Student: Which surface does this nanobody cover?

Tutor: It lies across strands and neighboring loops and short helices on the MATH domain of zebrafish TNF receptor-associated factor 6. All structures and outcomes here are predictions from a model, so real binding may differ.

Student: The target sequence is: QGIYVWRVENFSHHLRNQEAGQPIVLHSPPFYTGRPGYKLCLRLHLQTPSAPRCSNFISLFVHTMQGEFDSQLSWPLQGTIRLAVLDQVEGQHHIEVMETKPDLQAFQRPTVMRNPKGFGYVTFLHLQALRQRGFVKEDVLLVRCEV

The starting nanobody is: QWQLVESGGGLVQAGGSLRLSCTASGFSLSYFTMAWYRQTAGNEREWVAFITRSGSANYAKSVKGRFTISRDNAKNTVYLQMNSLKPEDTAVYYCATQEAAEDDAKPNFYWGQGTPVTVSS

Predicted complex (target, then binder):
Amino acid sequence: QGIYVWRVENFSHHLRNQEAGQPIVLHSPPFYTGRPGYKLCLRLHLQTPSAPRCSNFISLFVHTMQGEFDSQLSWPLQGTIRLAVLDQVEGQHHIEVMETKPDLQAFQRPTVMRNPKGFGYVTFLHLQALRQRGFVKEDVLLVRCEV
Amino acid sequence: QWQLVESGGGLVQAGGSLRLSCTASGFSLSYFTMAWYRQTAGNEREWVAFITRSGSANYAKSVKGRFTISRDNAKNTVYLQMNSLKPEDTAVYYCATQEAAEDDAKPNFYWGQGTPVTVSS
């Protein structure tokens, strides 16, 4: 229930641009946690080599979006959110577990199509781990969100 | 109040070993991914290693095979075993963790004071 897997295709292209110093920001397609359920999307950064304190990290955030069920859902969004980058070879996924915080704008019913406030991690996973582990396969990175 | 305290640094000859410790107070590190960073004068901190809550570890290319990160949740402590040390490993070593946060908020990074390591040739 409430599991979405985002296929980040052409990953080597993004990585080459990040290595050249380009800020890379990617948004997933929107998805629902259920029907009825919350509409969400993910935002992923490849932090540049020069970024202070987060150089060469993947950042990963969840955003609430205006969805068709919003009037029948409880707000703020409450619960446990599991974000992962999937190990496609050995199944040793990189998982972070976060709890919502009801006082934060990130979890309120959004007043615009995508909540401008995301919630997540600036230093979710270091890019060097991609070279040592099977996170990228056939040029695809798999990002999972479970709510 | 949350604190991280590093220890175990010192002067060591090239090829030698040191074991760094980082003890948390005010919170349980068992709920967090823990990391080591290092910093030389005039440079930004660089990532060295992290260890997840479940014990999965990852390393920077420059230290893989020589350094081992581990955790002992009962002692609220994370370790960095540094073997086959080289002069380029000379740095101040910092233990760190973070909470999930809004991306507009000040980052909730928690750092220790650092423990200096000098590797003589």

Numbering is sequential along each chain, with no antibody scheme. What do the binder mutations T33R, T52L, A100M and A101T do? Thr33 hydrogen-bonds to target Glu96, Thr52 grazes His94, Ala100 rests on target Met98 and Phe119 through Tyr121, and Ala101 pairs backbones with Gly120.

Tutor: The variant ranks lower than the start. Arg33 gains a salt bridge to target Glu96 and Leu52 meets His94, while Thr101 keeps the backbone bond. Met100 loses target Gly120, so added bulk may disturb a close fit.

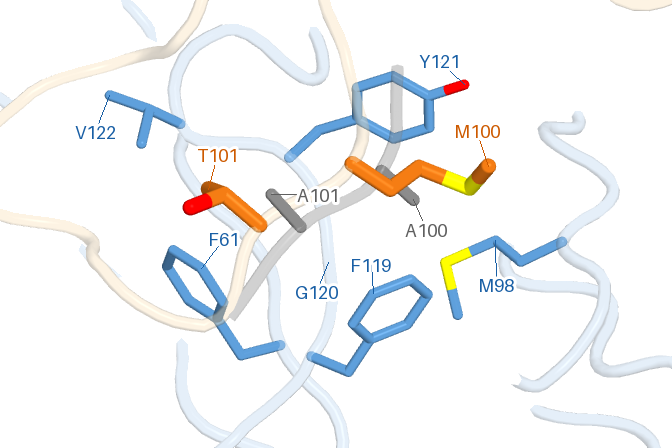
A100M and A101T near target Met98 and Phe119 through Tyr121, with old side chains gray, new ones orange and target residues blue. Dashes in these pictures mark polar contacts in a single prediction; the description keeps to bonds found in a majority of the models.

Student: What about Q98N, E99N, P107D and F109S? Binder Gln98 hydrogen-bonds to target Thr123, which Phe109 also touches. Binder Glu99 and Pro107 make only glancing contacts.

Tutor: Predicted affinity is essentially unchanged. Asn98 keeps the hydrogen bonds, Asp107 forms a salt bridge with target Arg53, and Ser109 loses contact. Gains and losses may cancel.

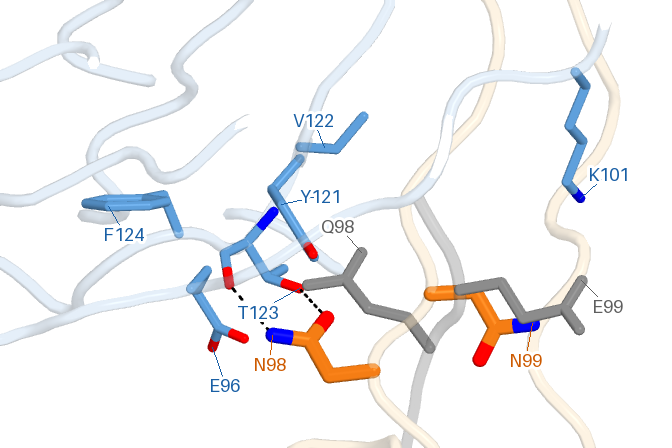
Q98N and E99N near target Tyr121 and Thr123.

Student: And E99Y with D103E? Binder Glu99 is peripheral, but Asp103 pairs with target Arg43, touches Phe61 and hydrogen-bonds to Gly118.

Tutor: The modelled interface deteriorates. Tyr99 stays peripheral, and Glu103 loses all three partners. The charge is the same, so its extra length may fit poorly.

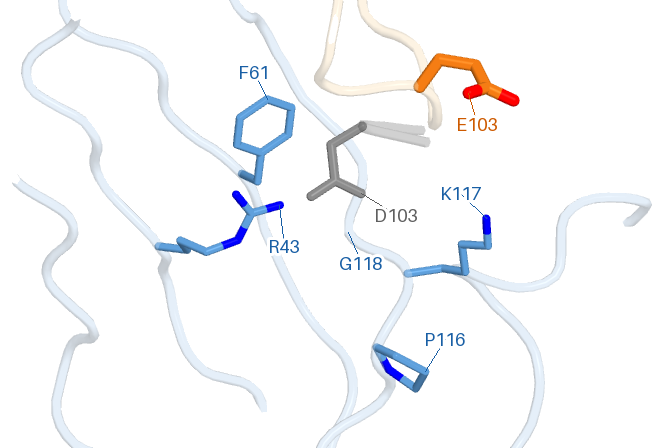
D103E near target Arg43, Phe61 and Gly118.

Student: What does P107R do alone? The proline just brushes target Arg53.

Tutor: It is disfavored by the calculation. Arg107 reaches target Val122, but binder Phe50 loses target His94 and Leu125, possibly reflecting a shift in how the nanobody sits.

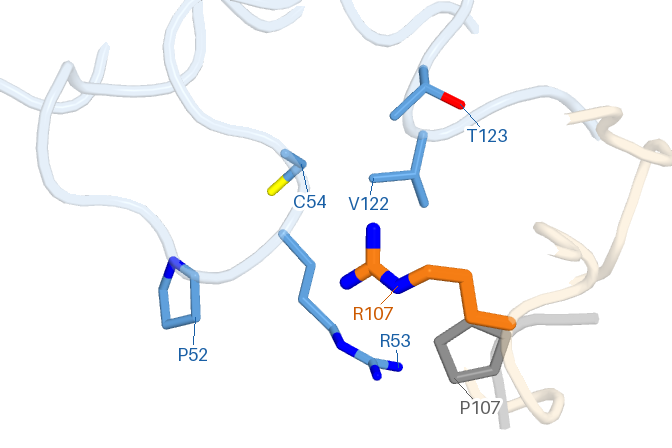
P107R near target Arg53 and Val122.

Student: How about T33Y and E99L, replacing the threonine bonded to target Glu96 and the peripheral glutamate?

Tutor: This probably ranks lower, so the start remains the working design. Tyr33 hydrogen-bonds to target Thr123 instead, and binder Ala100 loses target Gly120. The ring may nudge the neighboring CDR3 loop.

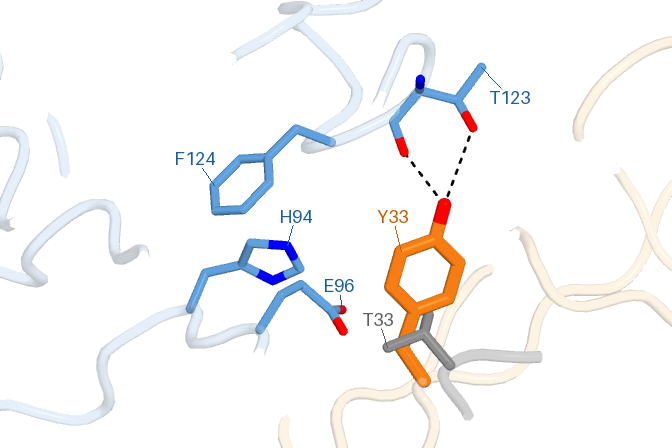
T33Y near target Glu96 and Thr123.

Student: What about T52S and A101Y? Thr52 skims target His94, and Ala101 bonds to the backbone of target Gly120.

Tutor: The modelled interface improves, making this the working design. Tyr101 keeps the backbone bond and Ser52 has no stable contact. Elsewhere, the binder's backbone gains hydrogen bonds to target Arg133 and Gln128, so the benefit may be indirect.

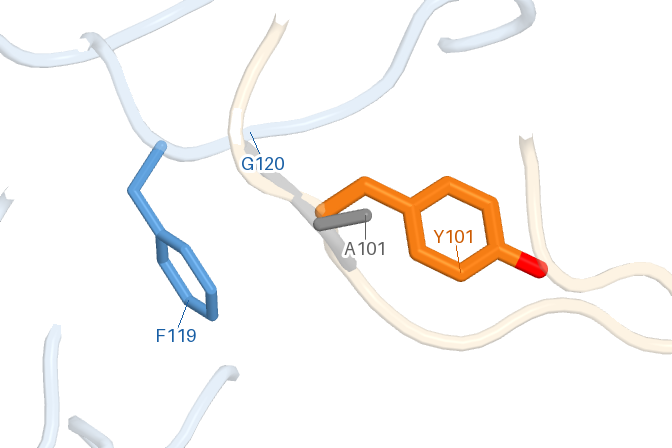
A101Y near target Phe119 and Gly120.

Student: And E102L? Glu102 lies against target Leu104, Ala106 and Lys117, and hydrogen-bonds to the backbone of Gln105 and Ala106.

Tutor: Predicted affinity is far lower, and the nanobody cannot be placed reliably. A carboxylate can accept hydrogen bonds from backbone amides at a helix's start. Leucine cannot, which likely removes an anchor.

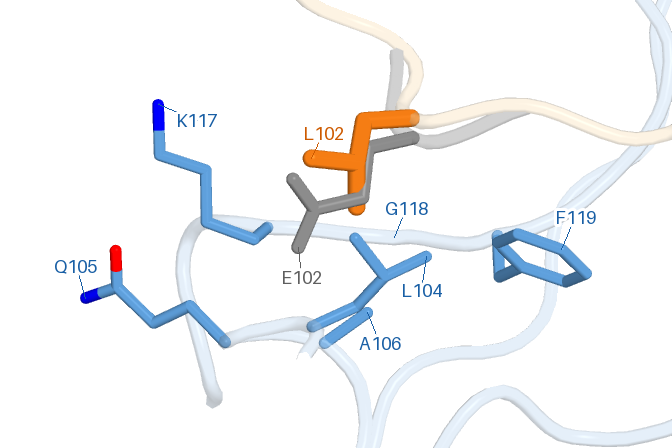
E102L near target Leu104, Gln105 and Ala106.

Student: What of Q98F? Gln98 touches target Tyr121 and hydrogen-bonds to Thr123.

Tutor: It is strongly disfavored, with no dependable binding geometry. Trading hydrogen bonds for a bulky ring seems costly in this version of the loop.

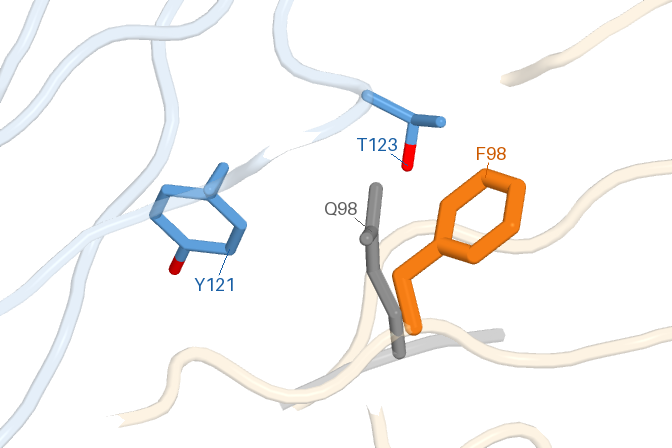
Q98F near target Tyr121 and Thr123.

Student: Suppose Q98F comes with A100P, D103L and P107R. On the target, Gln98 bonds to Thr123, Ala100 covers the Met98 patch, Asp103 pairs with Arg43, and Pro107 grazes Arg53.

Tutor: Together they are predicted to stabilize the complex, and all are carried forward. Phe98 meets target Phe57 and Thr123, Pro100 covers the same patch, and Arg107 touches target Val122. Leu103 gives up the salt bridge but nestles against target Arg43 and Phe61, keeping the backbone bond to Gly118. Two of these mutations are disfavored alone, so the loop's positions apparently depend on one another.

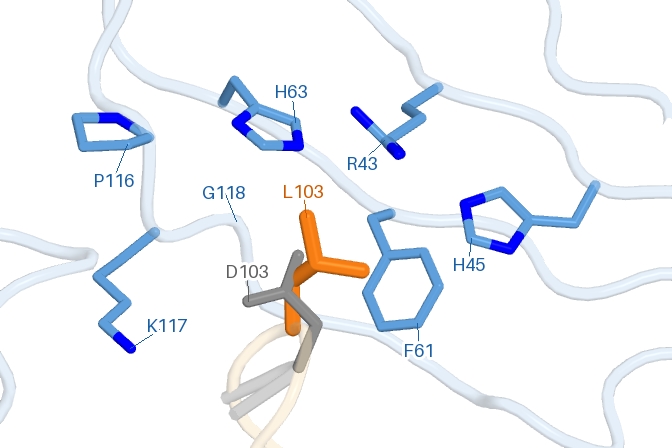
D103L near target Arg43, Phe61 and Gly118.

Student: What about T33S and K106P? Thr33 bonds to target Glu96, while binder Lys106 has no lasting contact.

Tutor: The variant ranks higher and becomes the working design. Ser33 keeps the bond, and binder Arg53 adds one from its backbone to target Glu96. Pro106 stays off the target but might stiffen the loop. Either mutation could be responsible.

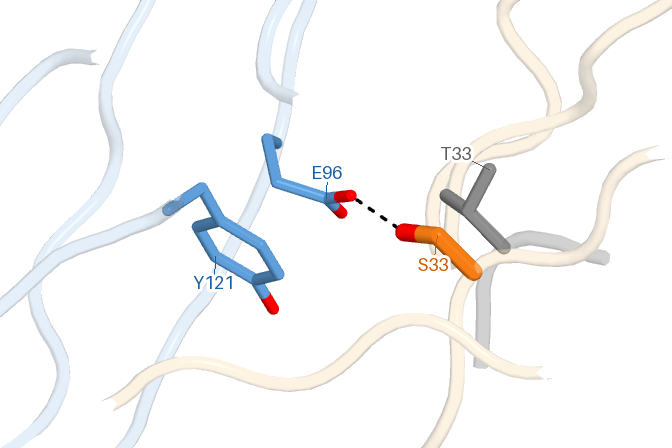
T33S near target Glu96 and Tyr121.

Student: And the reversions S33T, S52T, P100A and Y101A? On the target, Ser33 bonds to Glu96, Ser52 now to Ile95's backbone and Tyr101 to Gly120, while Pro100 covers the Met98 patch.

Tutor: Predicted affinity is lower. Those contacts survive, but binder Phe50 loses target His94 and binder Arg53 loses its backbone bond to Glu96. The threonines' extra methyl groups may displace CDR2.

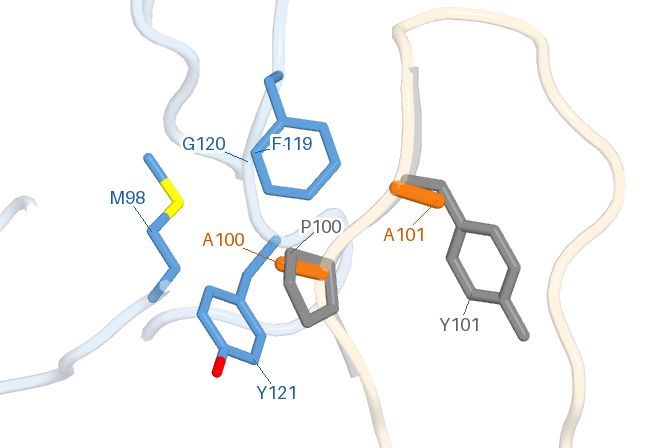
P100A and Y101A near target Met98, Phe119, Gly120 and Tyr121.

Student: What if only P100A and Y101A are made, at the Met98 patch and target Gly120?

Tutor: The ranking hardly moves, and the working design stays. Both alanines preserve those contacts. This points to one or both threonines as the previous variant's problem, and suggests that neither ring is essential.

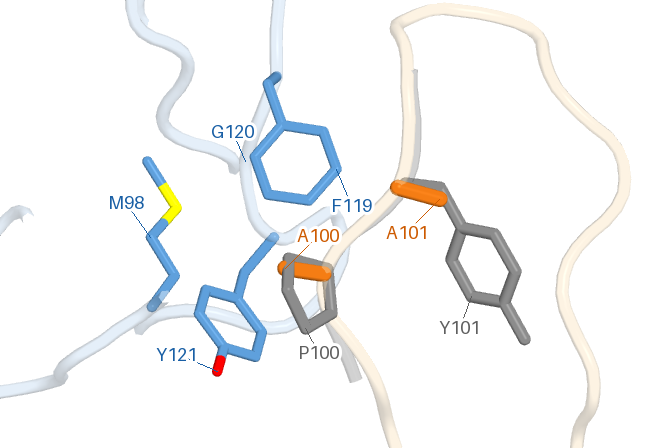
P100A and Y101A beside target Met98 and Gly120.

Student: How does F109D fare? Phe109 now leans on target Arg53.

Tutor: It is favored by the calculation and joins the working design. Asp109 makes no persistent contact, so the contacts don't explain the gain. A negative charge in the vicinity of target Arg53 might help.

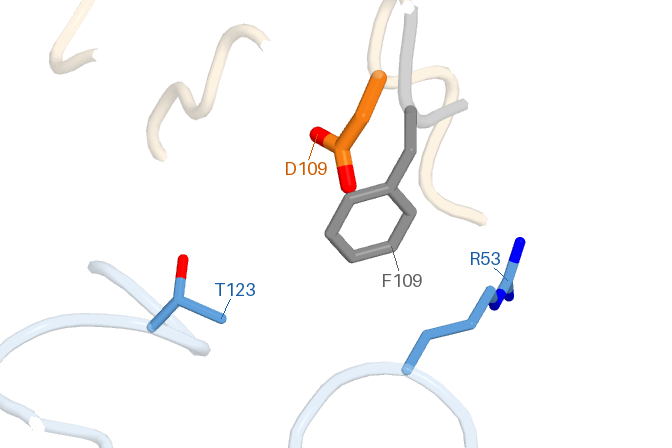
F109D near target Arg53 and Thr123.

Student: What about S52N, R53T, S56L and P100Y? Both serines bond to target Ile95's backbone, binder Arg53 pairs with target Glu99, and Pro100 covers the Met98 patch.

Tutor: The variant ranks far lower, with no trustworthy placement. Lost CDR2 hydrogen bonds or crowding by Tyr100 could be the cause, but these can't be separated.

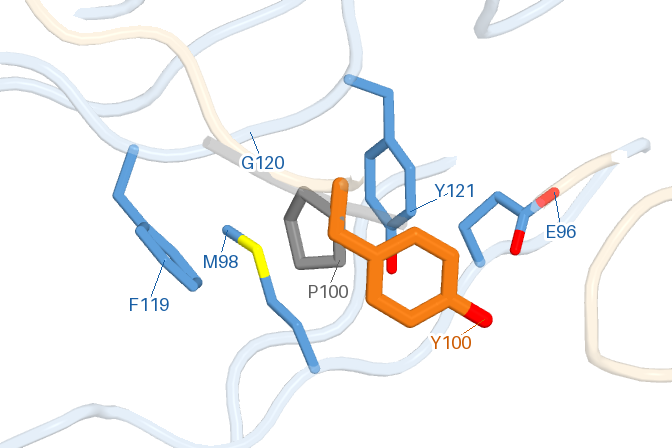
P100Y near target Met98, Phe119 and Tyr121.

Student: And A57T with E102D? Ala57 brushes target Arg133, and Glu102 holds the backbone of target Gln105 and Ala106.

Tutor: The modelled interface deteriorates sharply. Thr57 remains marginal, while Asp102 loses those bonds and touches target Lys117 instead. Aspartate is probably too short, so reach seems to matter along with charge.

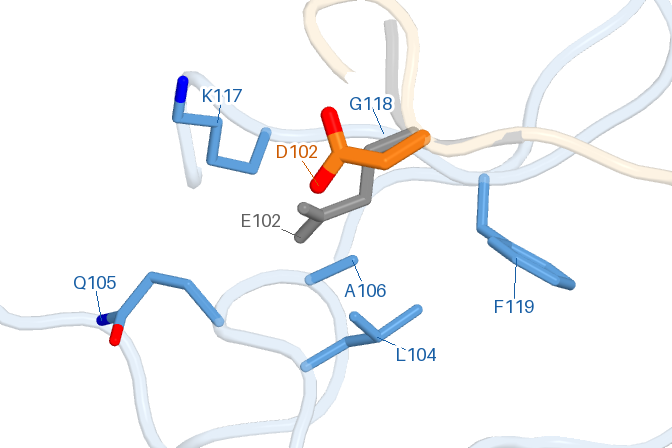
E102D near target Gln105, Ala106 and Lys117.

Student: What does R107P do? Arg107 touches target Val122 and sits near the similarly charged target Arg53.

Tutor: Predicted affinity is about level, so the arginine stays. Pro107 rests against target Arg53, while binder Tyr101 bonds to that residue and takes over the Val122 contact. The arrangements appear comparable.

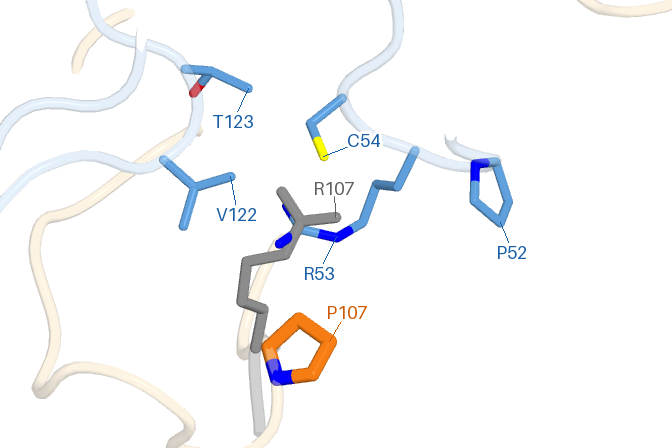
R107P near target Arg53 and Val122.

Student: And S33K with P100F? Ser33 bonds to target Glu96, and Pro100 sits on the Met98 patch.

Tutor: They are predicted to destabilize the complex greatly, leaving no reliable structure. Crowding is plausible, since every variant with a large residue at either position fares poorly, though none isolates the effect.

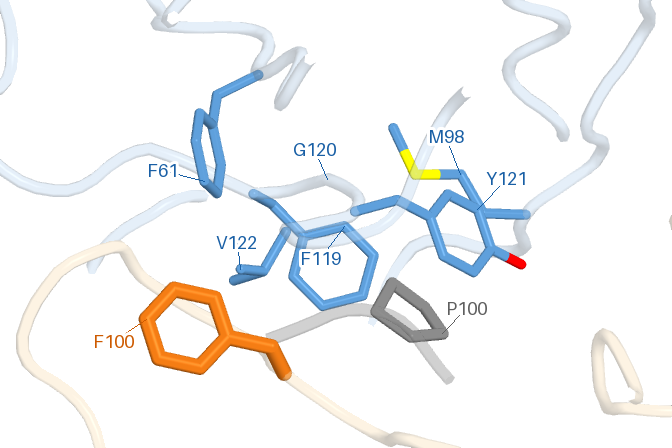
P100F near target Met98, Phe119 and Tyr121.

Student: Which design is best overall?

Tutor: The one carrying T33S, T52S, Q98F, A100P, A101Y, D103L, K106P, P107R and F109D. It ranks far higher than the start, with a confidently predicted interface.

Its sequence is: QWQLVESGGGLVQAGGSLRLSCTASGFSLSYFSMAWYRQTAGNEREWVAFISRSGSANYAKSVKGRFTISRDNAKNTVYLQMNSLKPEDTAVYYCATFEPYELDAPRNDYWGQGTPVTVSS

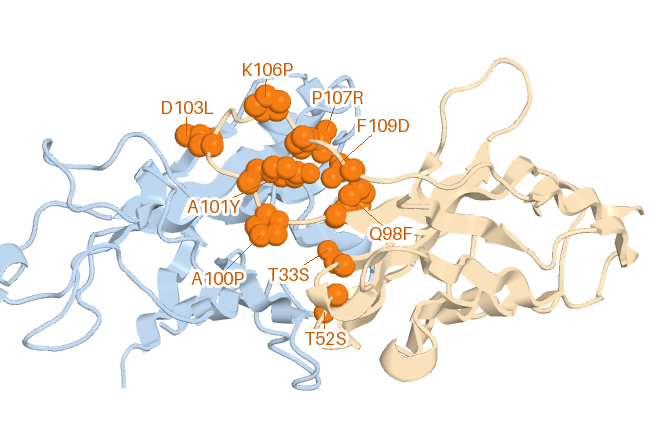
The final complex, with the target pale blue, the binder pale orange and side chains that differ from the start as orange spheres.

Student: So what does this target want from a binder?

Tutor: The predictions favor a CDR3 whose backbone, at positions 101 and 103, pairs with target Gly120 and Gly118, and whose Glu102 reaches the backbone of target Gln105 and Ala106. Binder position 100 suits compact alanine or proline, while 101 accepts alanine or tyrosine. Phe98 is favored only in a remodelled loop that includes Leu103, and there aspartate outranks phenylalanine at 109.

Outside CDR3, they favor small hydroxyl side chains, with binder Ser33, Ser52 and Ser56 hydrogen-bonding along target His93 to Glu96. Binder Trp47 and Phe50 add aromatic packing against target His126 and His94. The predictions argue against bulk at binder positions 33 and 100, a shorter or nonpolar residue at 102, and probably glutamate at 103.